The target is the putative catalytic core domain-containing protein of the NTP pyrophosphohydrolase MazG, from Mycobacterium dioxanotrophicus.

Target sequence: MDQENTMKDWEQPYTDAANEILREAESARAKFAPFNSSHEGYAVIAEELDELWDDVKGNDVPHAIEEAVQVGAMALRFIADMRAKYGRLSDGALARIAREAEADR

Starting nanobody, numbered sequentially like the target: DVQLVESGGGLVQPGGSLRLSCAASESNISGYYWAWYRQGPGEQRELVAVIRRSGGTIYADSVKGRFTISRDNAKNMVYLLMSNLRPEDTAVYYCNRLPGGPWGQGTQVTVSS

Here is the predicted structure of the unmutated complex.
Amino acid sequence: MDQENTMKDWEQPYTDAANEILREAESARAKFAPFNSSHEGYAVIAEELDELWDDVKGNDVPHAIEEAVQVGAMALRFIADMRAKYGRLSDGALARIAREAEADR
Amino acid sequence: DVQLVESGGGLVQPGGSLRLSCAASESNISGYYWAWYRQGPGEQRELVAVIRRSGGTIYADSVKGRFTISRDNAKNMVYLLMSNLRPEDTAVYYCNRLPGGPWGQGTQVTVSS
Repeated sequence: MDQENTMKDWEQPYTDAANEILREAESARAKFAPFNSSHEGYAVIAEELDELWDDVKGNDVPHAIEEAVQVGAMALRFIADMRAKYGRLSDGALARIAREAEADR
Repeated sequence: DVQLVESGGGLVQPGGSLRLSCAASESNISGYYWAWYRQGPGEQRELVAVIRRSGGTIYADSVKGRFTISRDNAKNMVYLLMSNLRPEDTAVYYCNRLPGGPWGQGTQVTVSS
């Protein structure tokens, strides 16, 4: 087995989980308006995290996995919605990103 | 299905107080997160306050120190006590169960001199 095959064997479960999170975030965004504040996004993530803890306490691993997907999906929505709501990075942050991209050439 | 009926809105002068009520059709409301949202003219609905299952609370910066969310599990009621009201608090107020669900009709709060 070469190095590439070994690394690919562990990558697939992570890729599958990431895709599941993305699908769930897209489903939620189709049903609900974007988060309108960081307080709202935080409260929704906290609610899902409490539900995850309930499943962990009950040793209900299949439902805990489903709830962990919800936590990930709501975090993904937080990132996307807060970035969209507050527009773009500050002018200084944009300038730093441009310098870093130039340096990487 | 959870049915929600908001009430207690009205016309009030700046500096005044109101208590909003949310009657939920569902029992054991302390098992859930409950939120108040508001929507001003031409604006998107925004979060105002949340009460967690633990009883802990989260407030938007614009209302912190002036508004208090609470609940009464025996009556299946969620409340929002609004104090020191300002014209910018004028909105239709809604309650909802997180992470989100159908919206009720809301209750209008108008703060005007």

All structures and effects described here come from a structural model, so they are plausible predictions that no measurement has confirmed.

The first mutant combines Y33L, V50I and G100L. In the starting nanobody, Y33 of CDR1 lies against target A46, E47 and D50 and hydrogen-bonds to D50. V50 of CDR2 rests on target A43, and G100 of CDR3 grazes target F32. The modelled interaction gets much weaker, with no reliable pose. Leucine cannot supply the tyrosine's hydrogen bond, which may matter, but the three effects cannot be separated.

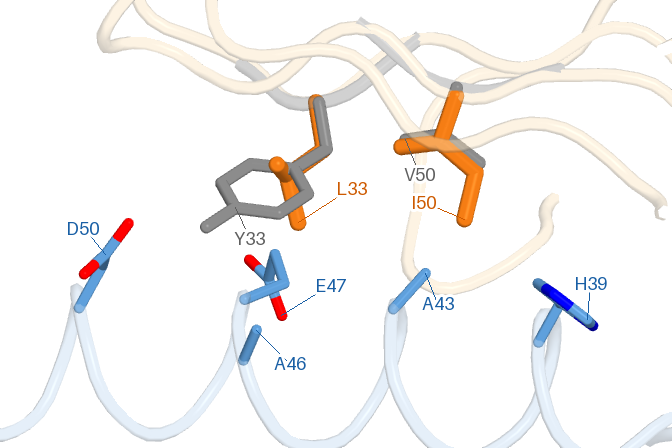
Y33L and V50I overlaid on the baseline pose near target A43, A46, E47 and D50, with old side chains gray, new ones orange and target residues blue. In every panel, a dashed line is a polar contact in that particular model; the text follows the consensus of the predictions, so the two can differ.

Next come Y59T in CDR2 and L98V and G101R in CDR3. L98 sits against target A43 and V44, while Y59 only brushes target H39 and G101 target F32. The result is a far weaker modelled interaction and no dependable placement. Shortening L98 may loosen a hydrophobic contact, though either other substitution could be responsible.

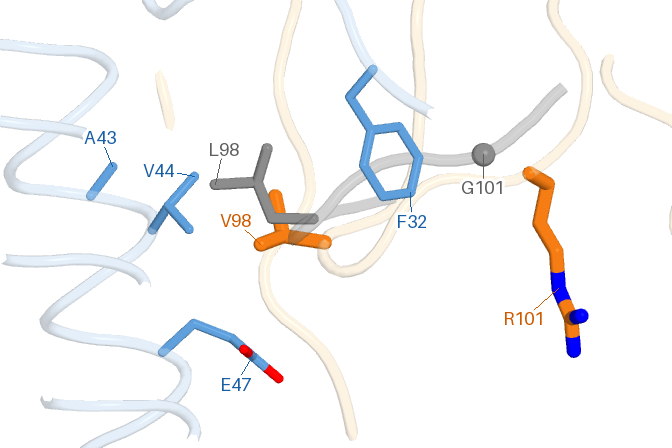
L98V and G101R overlaid on the baseline pose near target F32, A43, V44 and E47.

R52Q replaces a CDR2 arginine that forms a salt bridge with target D50. The modelled interaction gets stronger, and this mutant becomes the baseline. Q52 itself hardly reaches target A46, but neighboring R53, already paired with target D54, now forms a salt bridge with D50 too. Possibly one arginine serves both acids well enough that a second adds little.

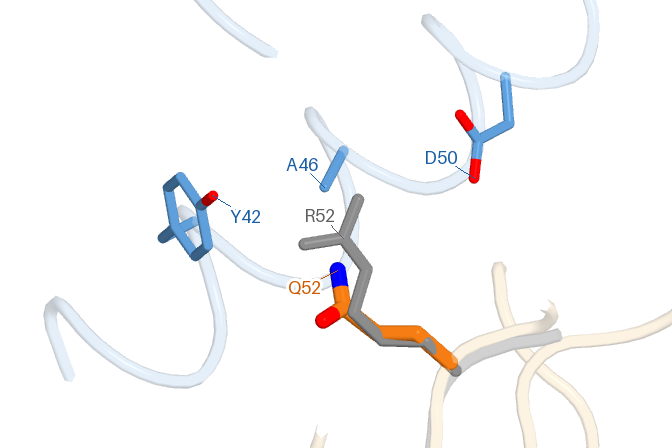
R52Q with target Y42, A46 and D50.

G101L puts a hydrophobic side chain on a CDR3 glycine that has no lasting target contact in this baseline. Here the modelled interaction weakens. L101 finds no steady partner either, although binder L98 gains contact with target E47. In this version of the loop, leucine may cost flexibility without burying any surface in return.

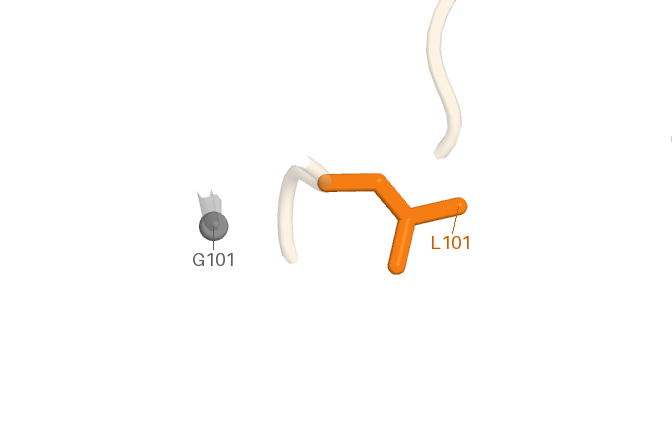
G101L, with no target residue close enough to draw.

The following mutant carries G31L, Q52R and P99Y. G31 in CDR1 has no steady contact, Q52 skims target A46, and P99 in CDR3 leans on target E47. Together they make the modelled interaction much weaker, and the pose becomes uncertain. Q52R undoes the earlier gain, but the starting design had a defined pose with that arginine, so the other substitutions probably contribute.

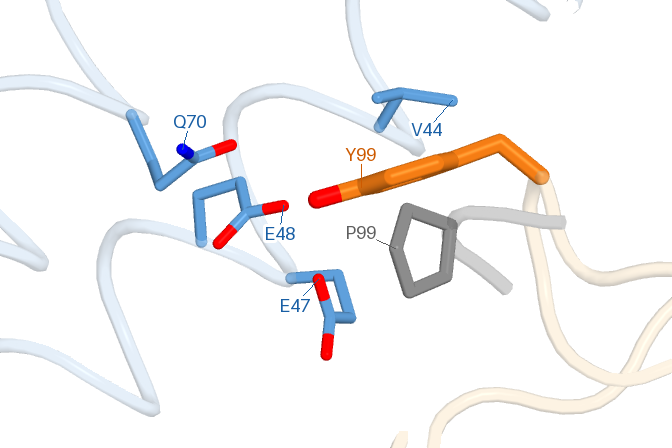
P99Y overlaid on the baseline pose near target V44, E47, E48 and Q70.

Q52S, R53K and Y59W all fall in CDR2. Q52 and Y59 lightly touch target A46 and H39, respectively. R53 lies against target D50, hydrogen-bonds to its backbone and forms salt bridges with D50 and D54. The modelled interaction weakens sharply, leaving no trustworthy pose. Lysine keeps the charge but lacks arginine's broad guanidinium group, which may be needed to span both acids. The other substitutions remain possible causes.

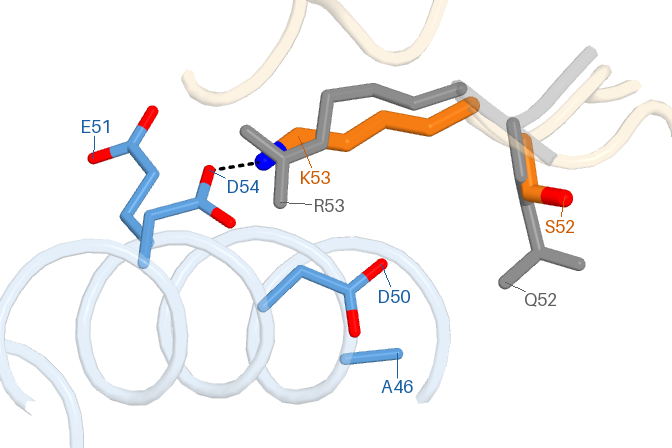
R53K and Q52S with target A46, D50, E51 and D54.

I58L, L98Q and P99I alter three packing residues. I58 of CDR2 nestles against target H39, Y42 and A43, L98 meets target A43, and P99 meets target E47. A much weaker modelled interaction follows, without a convincing pose. Reshaping one nonpolar contact at A43 while making another polar could disturb that patch, but no single substitution can be blamed.

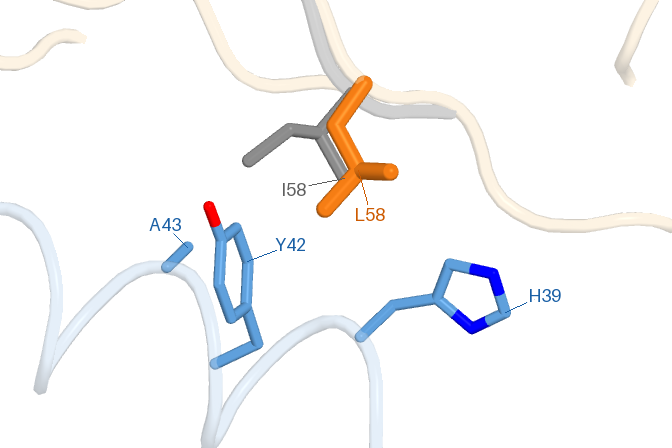
I58L overlaid on the baseline pose near target H39, Y42 and A43.

V50P changes only the CDR2 valine resting on target A43. The modelled interaction gets far weaker, and the nanobody has no well-defined placement. This position normally lies in a β-strand, where proline removes a backbone hydrogen-bond donor and restricts geometry. The damage may therefore extend to the binder's own structure.

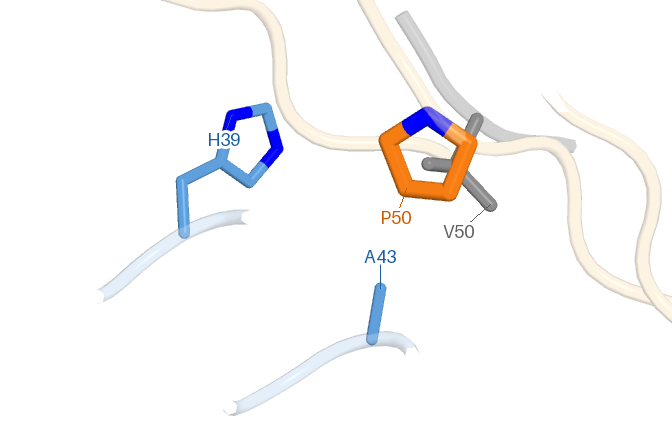
V50P with target H39 and A43.

P99K exchanges the CDR3 proline beside target E47 for a long, positive side chain. The modelled interaction holds about level, and the baseline stays. K99 lies along target V44, E47 and E48 and forms salt bridges with E48 and E51. The backbone of binder Y33 gains a hydrogen bond to target E47, while framework Y37 loses its packing against target E40. That loss, with the cost of stripping water from charged groups, may offset the gains.

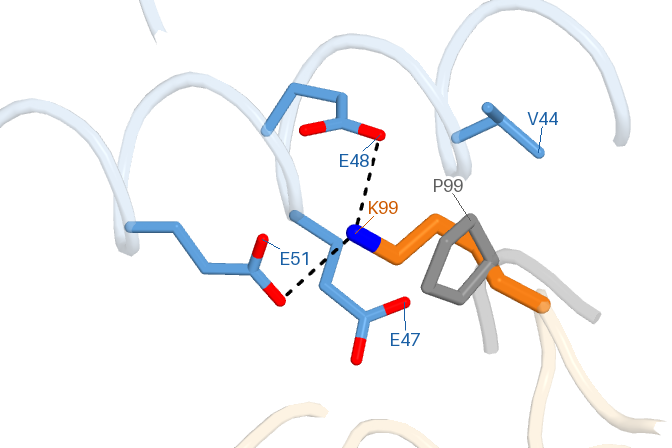
P99K with target V44, E47, E48 and E51.

G100F adds an aromatic ring where glycine just grazes target F32. The modelled interaction is essentially unchanged, so the substitution is not kept. F100 settles against target F32 and M74, and binder P99 picks up target V44. These hydrophobic partners suit phenylalanine, and the contacts do not explain the lack of benefit.

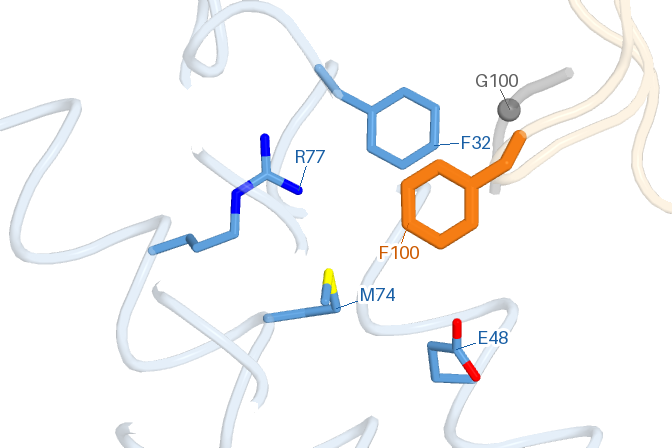
G100F with target F32, E48, M74 and R77.

P99Y, now on its own, replaces the proline touching target E47. This makes the modelled interaction weaker. Y99 packs against target F32 and M74 instead, and the backbone of binder Y33 hydrogen-bonds to target E47. That bond also appears with lysine, so it is no guarantee of improvement. The bulky ring may fit this loop position less comfortably than proline or a flexible chain.

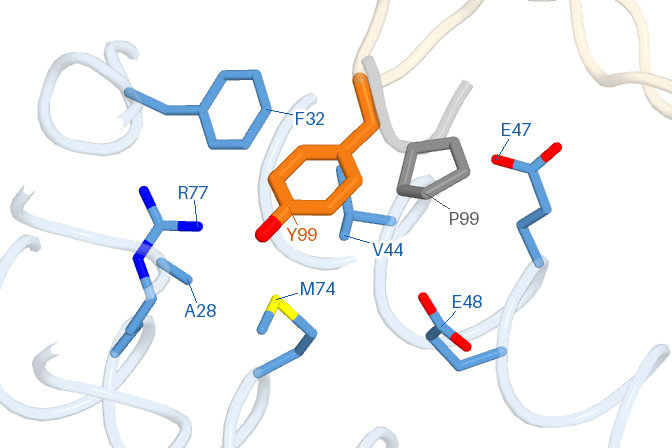
P99Y with target F32, V44, E47, M74 and R77.

G100V puts a branched side chain in place of the glycine brushing target F32. The modelled interaction comes out weaker. V100 still only brushes F32, although binder L98 gains target E47 and the backbone of binder Y59 hydrogen-bonds to target H39. Valine may constrain the loop without the reach that lets phenylalanine compensate.

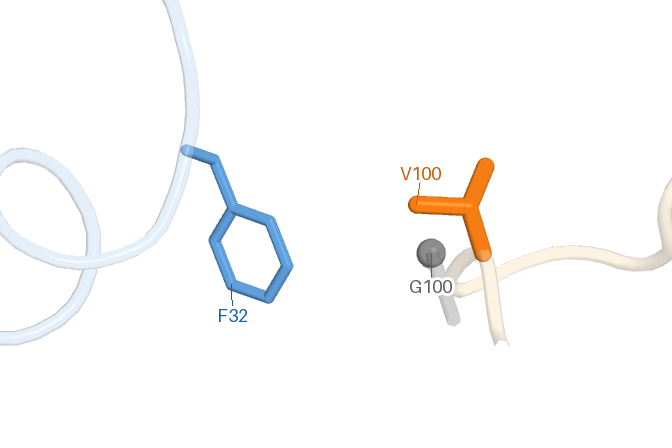
G100V with target F32.

Y33A, R53G and L98E span all three CDRs. Y33 covers target A46, E47 and D50, R53 pairs with target D50 and D54, and L98 contacts target A43. With these changes the modelled interaction is much weaker, and no credible pose emerges. Removing both side chains that hold D50 and adding a negative charge near an acidic helix are each plausible causes.

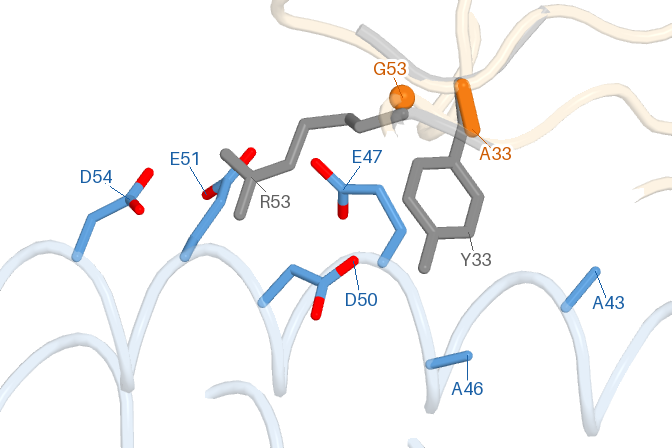
Y33A and R53G overlaid on the baseline pose near target A46, E47, D50 and D54.

P99N, G100F and G101L rewrite consecutive CDR3 positions. Beforehand, P99 leans on target E47, G100 grazes target F32, and G101 has no steady partner. The modelled interaction strengthens, and all three join Q52 in the new baseline. N99 packs against target F32 and V44 and hydrogen-bonds to target R77. L101 now rests on F32, which F100 only skims, and the backbone of binder Y33 hydrogen-bonds to target E47.

Alone, G100F is neutral and G101L unfavorable, so perhaps asparagine lets the loop rearrange and gives leucine a partner. P99N is not tested separately, and the gain belongs to the combination.

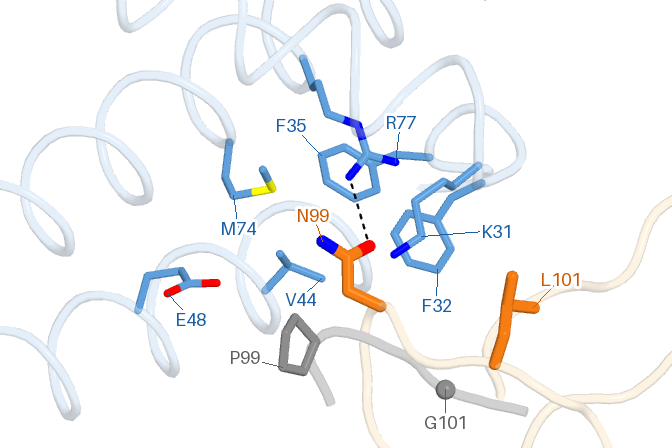
P99N and G101L with target F32, F35, V44, M74 and R77.

G31R places a positive charge at a CDR1 position with no steady target contact. Little changes in the modelled interaction, and the baseline stands. R31 makes only glancing contact with target E51 and D54. The charges are complementary, but the arginine may be too exposed and mobile to form a lasting salt bridge.

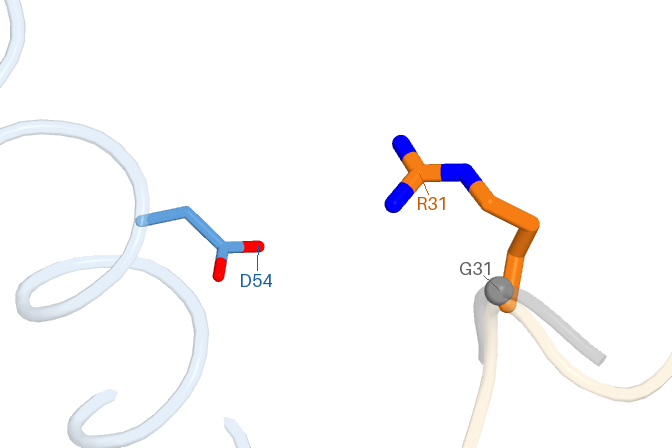
G31R with target D54.

Another mutant joins Y33N, R53W and Y59L. Y33 now packs along target A46, E47 and D50, with hydrogen bonds to D50, to the A46 backbone and, through its own backbone, to E47. R53 bridges target D50 and D54, and Y59 brushes target H39. The modelled interaction becomes far weaker, with no secure pose. Asparagine lacks the ring's reach and tryptophan cannot form salt bridges, so the hold on the acidic helix is probably lost, though the individual effects are unresolved.

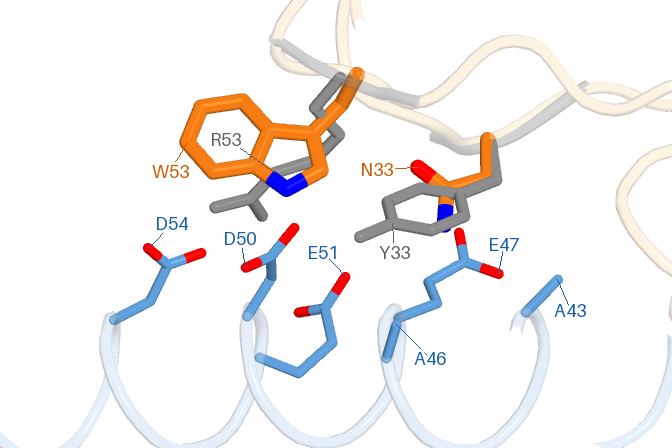
Y33N and R53W overlaid on the baseline pose near target A46, E47, D50 and D54.

Q52R and S54N in CDR2 come with F100Y in CDR3. Q52 skims target A46, S54 has no steady contact, and F100 skims target F32. The modelled interaction stays about the same, and none is carried forward. R52 lightly touches target Y42, A46 and D50 without regaining its salt bridge, N54 remains unengaged, and Y100 just brushes target F32. These positions seem peripheral in this baseline, although opposing effects could cancel.

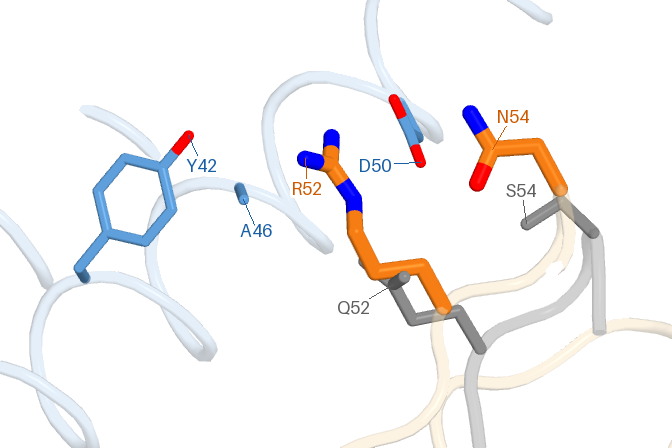
Q52R and S54N with target Y42, A46 and D50.

The best design carries R52Q, P99N, G100F and G101L. Its modelled interaction is much stronger than that of the starting nanobody, and confidence in its predicted interface is moderate.

Final sequence: DVQLVESGGGLVQPGGSLRLSCAASESNISGYYWAWYRQGPGEQRELVAVIQRSGGTIYADSVKGRFTISRDNAKNMVYLLMSNLRPEDTAVYYCNRLNFLPWGQGTQVTVSS

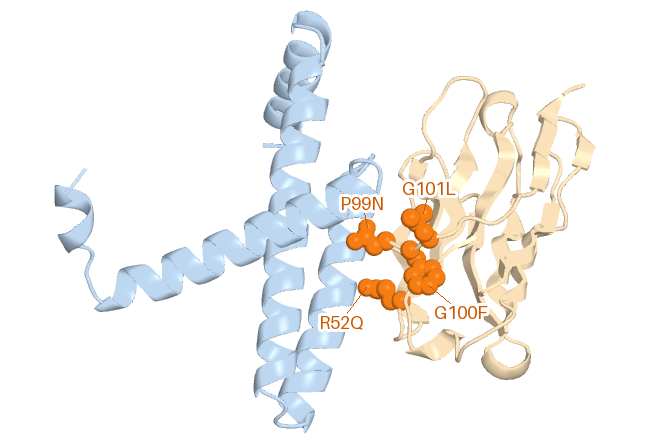
The final complex, with the target pale blue, the binder pale orange and side chains that differ from the start as orange spheres.

Against this target, the predictions favor a binder that follows the helical face from H39 to D54. At its acidic end, they favor tyrosine at binder position 33, for packing and hydrogen bonding around target A46, E47 and D50, and arginine at 53 to pair with target D50 and D54. Nonpolar V50, I58 and L98 on the binder cover target A43 and its neighbors. The support for keeping Y33, R53, I58 and L98 comes from their contacts and from combined mutants only.

The framework also takes part: binder Y37 hydrogen-bonds to target E40, L47 packs against target H39 and E40, and Q44 hydrogen-bonds to target N36. In CDR3, the predictions favor N99, F100 and L101 as a set, with a small polar side chain reaching target R77 and a hydrophobic one on target F32. Neutral glutamine is preferred at binder position 52, at least with the original CDR3.

They argue against proline at binder position 50, and against tyrosine at 99, valine at 100 or leucine at 101 as lone substitutions. Extra positive charge at 31 or 99 brings no predicted gain, even beside the target's acidic residues.